The target is the gamma-butyrobetaine hydroxylase-like N-terminal domain-containing protein from Nitrobacteraceae.

Target sequence: MSVAPSKLARIDVAPARIGVSADLDALELVLDHGEQLRLPAGALRAACRCAFCVRARIDGVFPERFDGLAITGVAPIGGYAVNLAFSDGHNRGIYPWSLLRALGDE

Starting minibinder sequence: PEERVVRIRGVRVRIRIDGRFVTITRIPPYSASLRKLRLVMREAMREVERMLAARGESLENFRILLDIRPVPEEEAENQ

Every structure and outcome described here is computed, and none has been confirmed by experiment.

## Candidate 1: L34S and R38Y

With L34S and R38Y together, the binder is predicted to bind more weakly than the template, our term for the best design so far and at this point the starting sequence.

Both positions lie in the binder's first helix. Leu34 rests against target Ala70 and Ser87, while Arg38 lies along target Asp23 and Leu24 and hydrogen-bonds to the Asp23 backbone. The variant cannot be placed on the target with confidence. Serine offers little nonpolar surface and tyrosine lacks arginine's flexible, charged reach, so either could be responsible. Neither is kept.

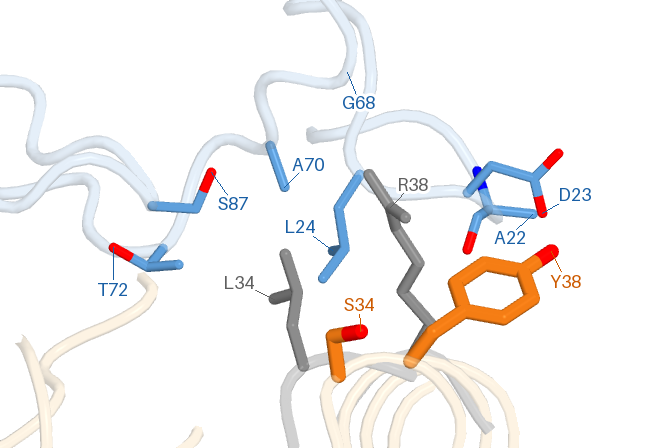
L34S and R38Y, laid onto the earlier design's pose near target Asp23, Leu24, Ala70 and Ser87, with old side chains gray, new ones orange and target residues blue. Throughout, dashed lines are the polar contacts of just the one model drawn; the description keeps to bonds found in a majority of the models.

## Candidate 2: F62K

Per the model, F62K probably enhances recognition of the target by a large margin.

Phe62, in the binder's fourth strand, only grazes target Ala16, Arg17 and Ile18. Lys62 forms a backbone-to-backbone hydrogen bond with Ile18. Nearby, binder Leu59 now meets target Arg17, and binder Ile64 meets Ile18. Since the new bond uses main-chain atoms, lysine presumably helps indirectly, perhaps by letting the strand settle against the target's strand. F62K enters the template.

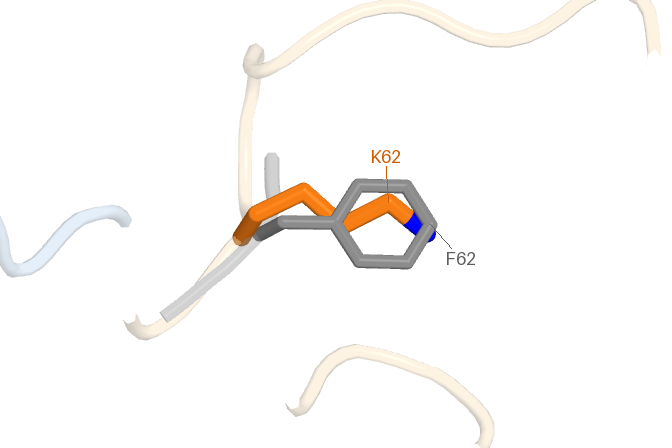
F62K in close-up, with no target residue near enough to be drawn.

## Candidate 3: R20H

Grafting R20H onto the template is expected to loosen its grip on the target.

Position 20 is in a binder loop, where neither arginine nor histidine makes steady contact with the target. The changes appear elsewhere: binder Leu59 loses target Arg17, and binder Ile64 loses target Ile18 and Gly19, although binder Leu66 gains target Val20. The loop may influence how the fourth strand sits. Arg20 stays.

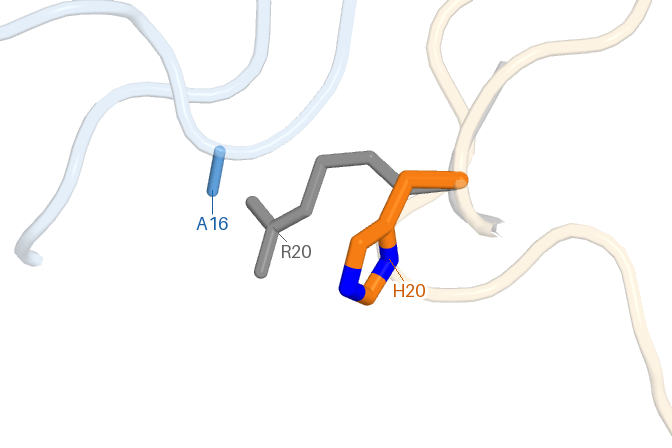
R20H, shown with target Ala16.

## Candidate 4: R42Y

If the template is edited by R42Y, it is predicted to bind the target far less strongly.

Arg42, in the first helix, touches target Ala22 and forms a salt bridge with target Asp23. Tyr42 holds no lasting contact. An uncharged ring cannot replace the ion pair with a carboxylate, which likely accounts for the loss. The template keeps Arg42.

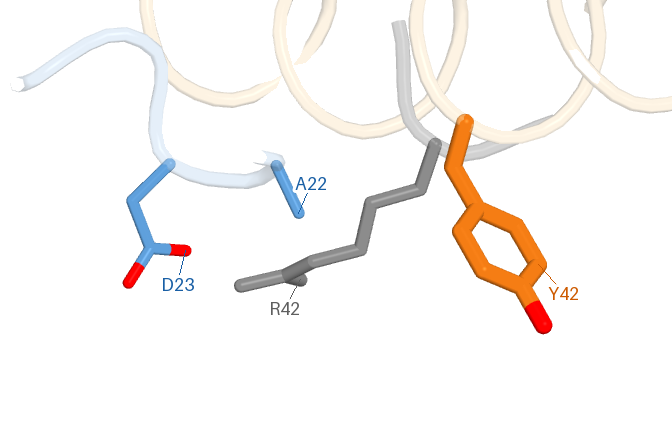
R42Y, shown with target Ala22 and Asp23.

## Candidate 5: R20W

All told, the R20W variant binds the target more weakly in the prediction.

Like the arginine it replaces, tryptophan in this binder loop has no stable partner on the target, and binder Ile64 again loses target Ile18. Two rings of different size have now fared worse, suggesting a preference for arginine's flexibility or charge, though the contacts do not show why. The substitution is dropped.

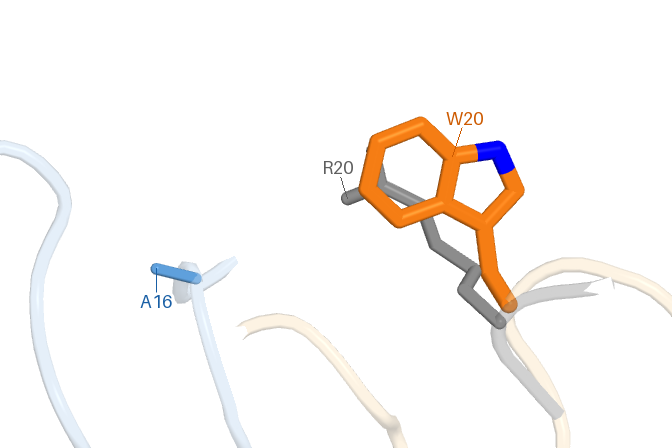
R20W, shown with target Ala16.

## Candidate 6: D67E

The D67E variant is expected to lose a great deal of affinity for the target.

Asp67, in the fourth strand, only brushes target Thr72. Glutamate keeps the charge and adds a single methylene group, yet the model no longer finds a reliable binding arrangement. So light a contact does not explain this, and it shows that a chemically conservative change need not be harmless. Asp67 remains.

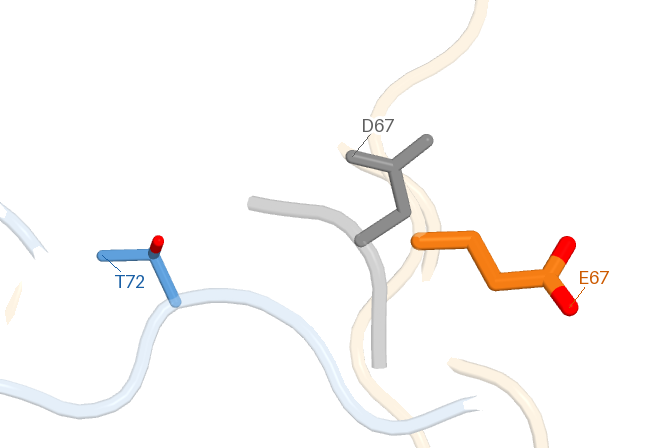
D67E, laid onto the earlier design's pose beside target Thr72.

## Candidate 7: R38Y

Evaluated on its own, R38Y gives a binder predicted to bind far more weakly than the template.

Binder Arg38 lays its long side chain against target Asp23 and Leu24 and donates a hydrogen bond to the Asp23 backbone. With tyrosine, the placement of the whole binder becomes uncertain. A rigid ring probably cannot reproduce that combination of packing and bonding. This substitution is thus damaging even without L34S, and it is discarded.

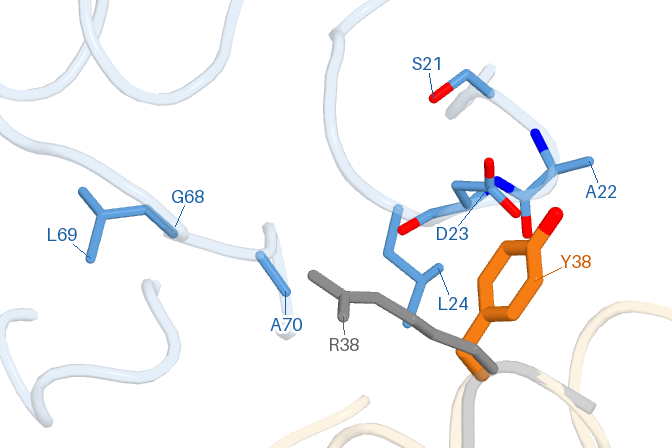
R38Y, laid onto the earlier design's pose near target Ala22, Asp23, Leu24 and Ala70.

## Candidate 8: L34H

Per the model, L34H probably impairs recognition of the target severely.

Leu34 extends from the binder's first helix to cover the small side chains of target Ala70 and Ser87. The histidine variant yields no dependable pose. Histidine is flat and polar, and may fit poorly where a branched nonpolar group sits. This agrees with the earlier serine variant, although serine was never tested alone. Leu34 is retained.

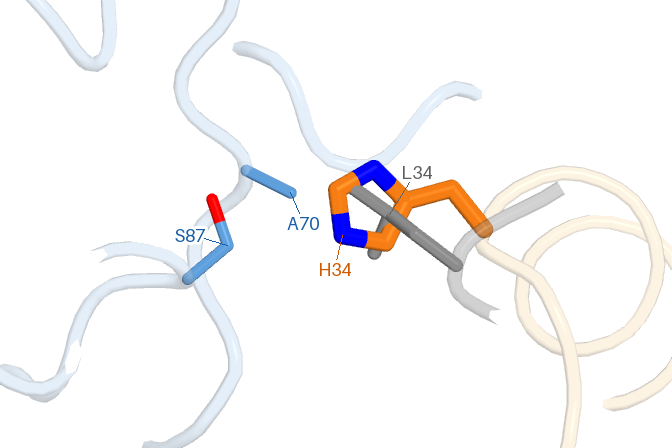
L34H, shown with target Ala70 and Ser87.

## Candidate 9: L66M

Grafting L66M onto the template weakens its predicted hold on the target.

Leu66, in the fourth strand, lies against target Thr72, Gly73 and Val74 and shares a backbone hydrogen bond with Val74. Methionine preserves all of this and also reaches target Val20. Further along, however, binder Arg63 loses its hydrogen bond to the backbone of target Pro15, and binder Ile64 loses target Ile18. The longer side chain may shift the strand, so that a local gain costs more elsewhere. Leu66 stays.

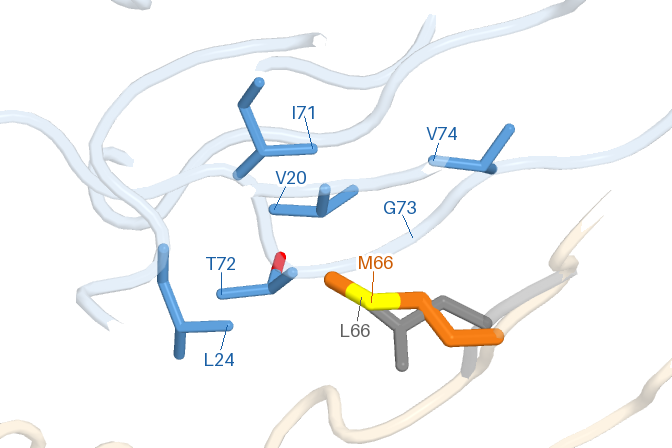
L66M, shown with target Val20, Thr72, Gly73 and Val74.

## Candidate 10: K62E

If the template takes K62E, it is expected to bind the target much less strongly.

Binder Lys62 pairs its backbone with target Ile18, whereas the glutamate variant has no trustworthy docked position. Glutamate has the same main-chain atoms, so the side chain must matter. Charge reversal is a plausible cause, though the lysine has no salt bridge with the target to lose. Lys62 is kept.

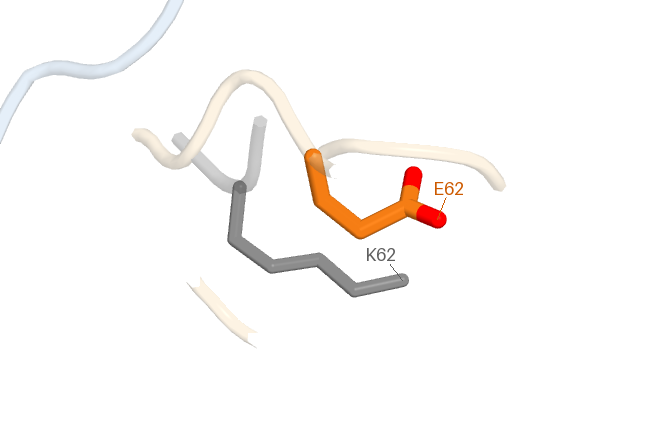
K62E in close-up, with no target residue within drawing range.

## Candidate 11: I64Y

All told, the I64Y variant is modelled as binding the target far more weakly.

Ile64, in the fourth strand, hydrogen-bonds backbone to backbone with target Ile18 and touches both Ile18 and Gly19. Tyrosine keeps the bond and the Gly19 contact but no longer nestles against Ile18. Binder Leu66 meanwhile trades target Gly73 for Val20. These modest changes hardly explain so large a drop, but the ring may be too bulky for the closely paired strands. The template is unchanged.

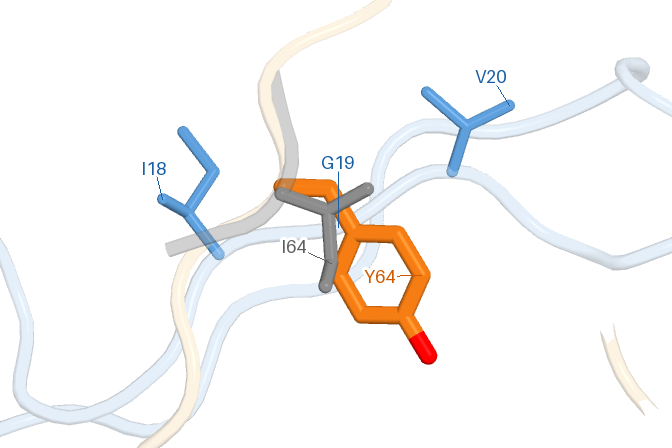
I64Y, shown with target Ile18, Gly19 and Val20.

## Candidate 12: R63W

The R63W variant is predicted to gain affinity for the target.

Arg63, in the fourth strand, touches target Ile18 and hydrogen-bonds to the backbone of target Pro15. Tryptophan preserves both interactions and spreads across target Ala14, Arg17, Pro76 and Trp97. Its indole seems well suited to this largely nonpolar patch, offering a broad face along with a hydrogen-bond donor. Binder Arg20 now also bonds to the backbones of target Pro15 and Ala16, while binder Ile64 gives up its packing with Ile18. R63W joins the template.

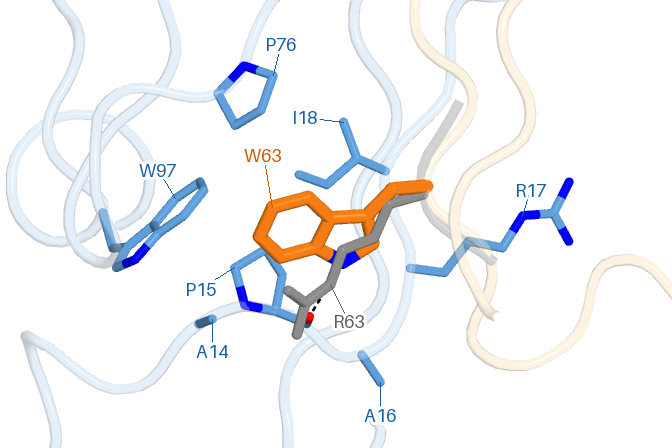
R63W, shown with target Ala14, Pro15, Arg17, Ile18, Pro76 and Trp97.

## Candidate 13: R26I and I64T

Evaluated with both R26I and I64T, the binder is computed to bind more strongly than the template.

Position 26, in the binder's third strand, has no sustained target contact before or after. Thr64 keeps the backbone bond with target Ile18 but loses the contact with Gly19. Binder Met41 gains target Ala22, binder Trp63 exchanges target Pro76 for closer contact with Pro15, and binder Leu66 loses its packing with target Val74. Both new residues are beta-branched and suit strands, which may help the binder seat itself. Neither can be credited separately, and both are carried forward.

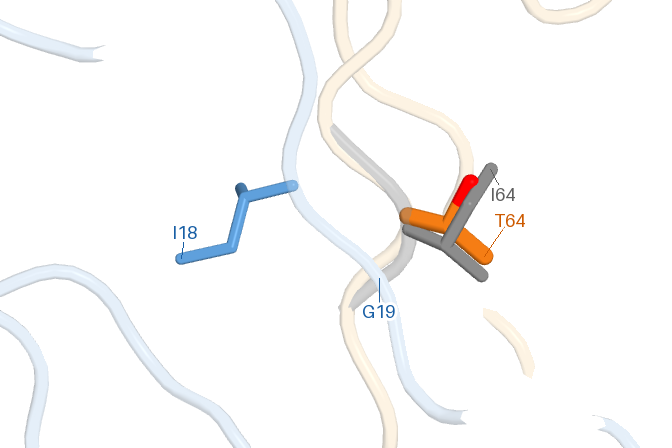
I64T, shown with target Ile18 and Gly19.

## Candidate 14: L37S

Per the model, L37S probably impairs recognition of the target.

Leucine and serine at this first-helix position both only skim target Leu24. Even so, binder Met41 loses target Ala22, binder Trp63 loses its packing with target Pro15, and binder Leu66 trades target Thr72 for Val74. Serine is smaller and less favorable in helices, so it may weaken the support behind the contact residues. Leu37 stays.

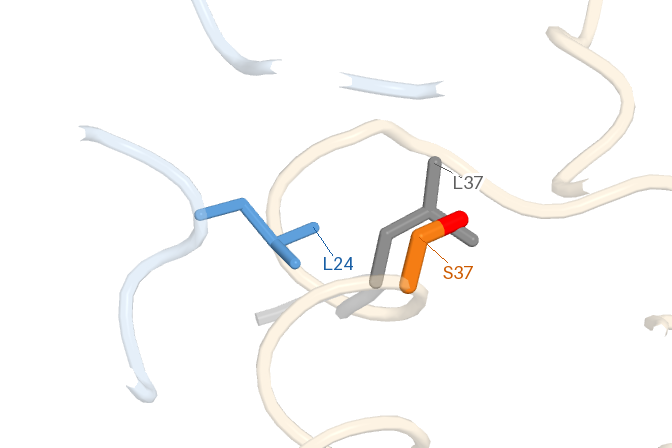
L37S, shown with target Leu24.

## Candidate 15: K62R

Grafting K62R onto the template leaves its predicted grip about the same.

Arginine maintains the backbone hydrogen bond that binder Lys62 makes with target Ile18. With phenylalanine and glutamate both faring much worse, this suggests that a long, positively charged side chain suits the position, whichever basic group it carries. As there is no clear gain, lysine remains.

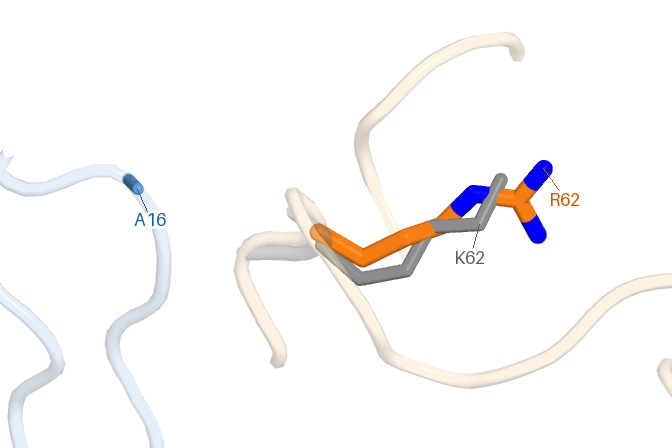
K62R, shown with target Ala16.

## Candidate 16: W63V

If the template is edited by W63V, it is expected to bind the target less strongly.

Binder Trp63 covers target Ala14, Pro15, Arg17, Ile18 and Trp97 and bonds to the Pro15 backbone. Valine retains only Ile18, and a new contact between binder Leu65 and target Val74 does not compensate. Nonpolar character alone seems insufficient, since valine lacks both the reach and the side-chain donor. Trp63 is kept.

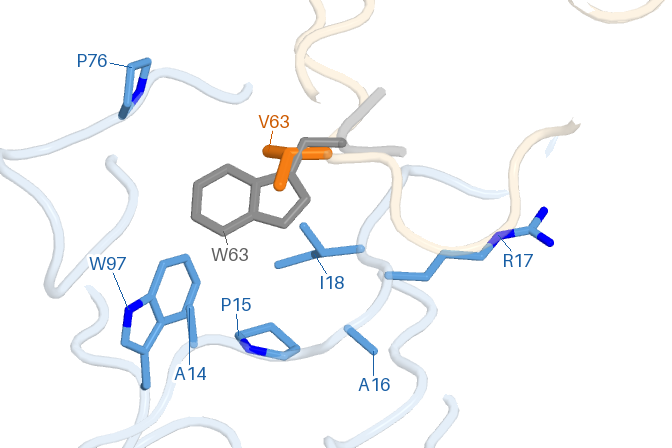
W63V, shown with target Ala14, Pro15, Arg17, Ile18 and Trp97.

## The final design and what the target favors

The best design is candidate 13, which carries R26I, F62K, R63W and I64T. It is predicted to bind far more strongly than the starting design, with a confidently modelled interface.

Final sequence: PEERVVRIRGVRVRIRIDGRFVTITIIPPYSASLRKLRLVMREAMREVERMLAARGESLENKWTLLDIRPVPEEEAENQ

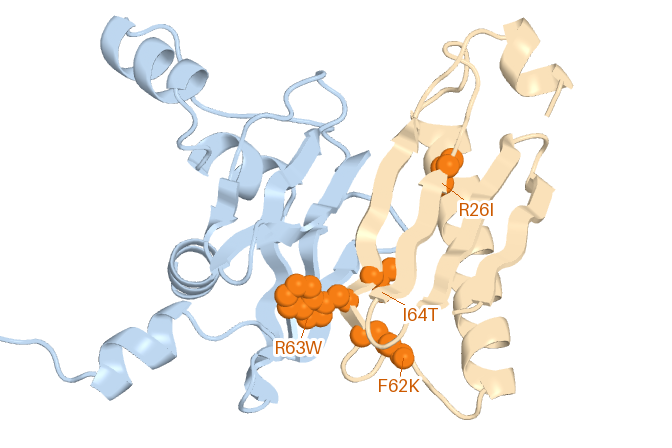
The whole final complex, with the target pale blue, the binder pale orange and the side chains that differ from the start as orange spheres.

The predictions favor a binder whose fourth strand makes backbone hydrogen bonds to the target: positions 62 and 64 to Ile18, position 66 to Val74, and position 68 to Thr72. Along this strand they prefer lysine or arginine at 62, a broad tryptophan at 63 reaching target Pro15 and Trp97, a compact branched residue at 64, leucine at 66 and aspartate at 67.

In the first helix, they favor leucine at 34 against target Ser87, arginine at 38 for the backbone of target Asp23, and arginine at 42 for its carboxylate, with Met41 covering target Ala22 and Leu24. The binder's Leu37 and Arg20, which ends up bonding to the backbone of target Ala16, are also worth preserving.

The changes to avoid, by these predictions, are aromatic rings at binder positions 20, 38, 42, 62 and 64, polar replacements for the leucines at 34 and 37, glutamate at 62 or 67, methionine at 66, and a small side chain at 63.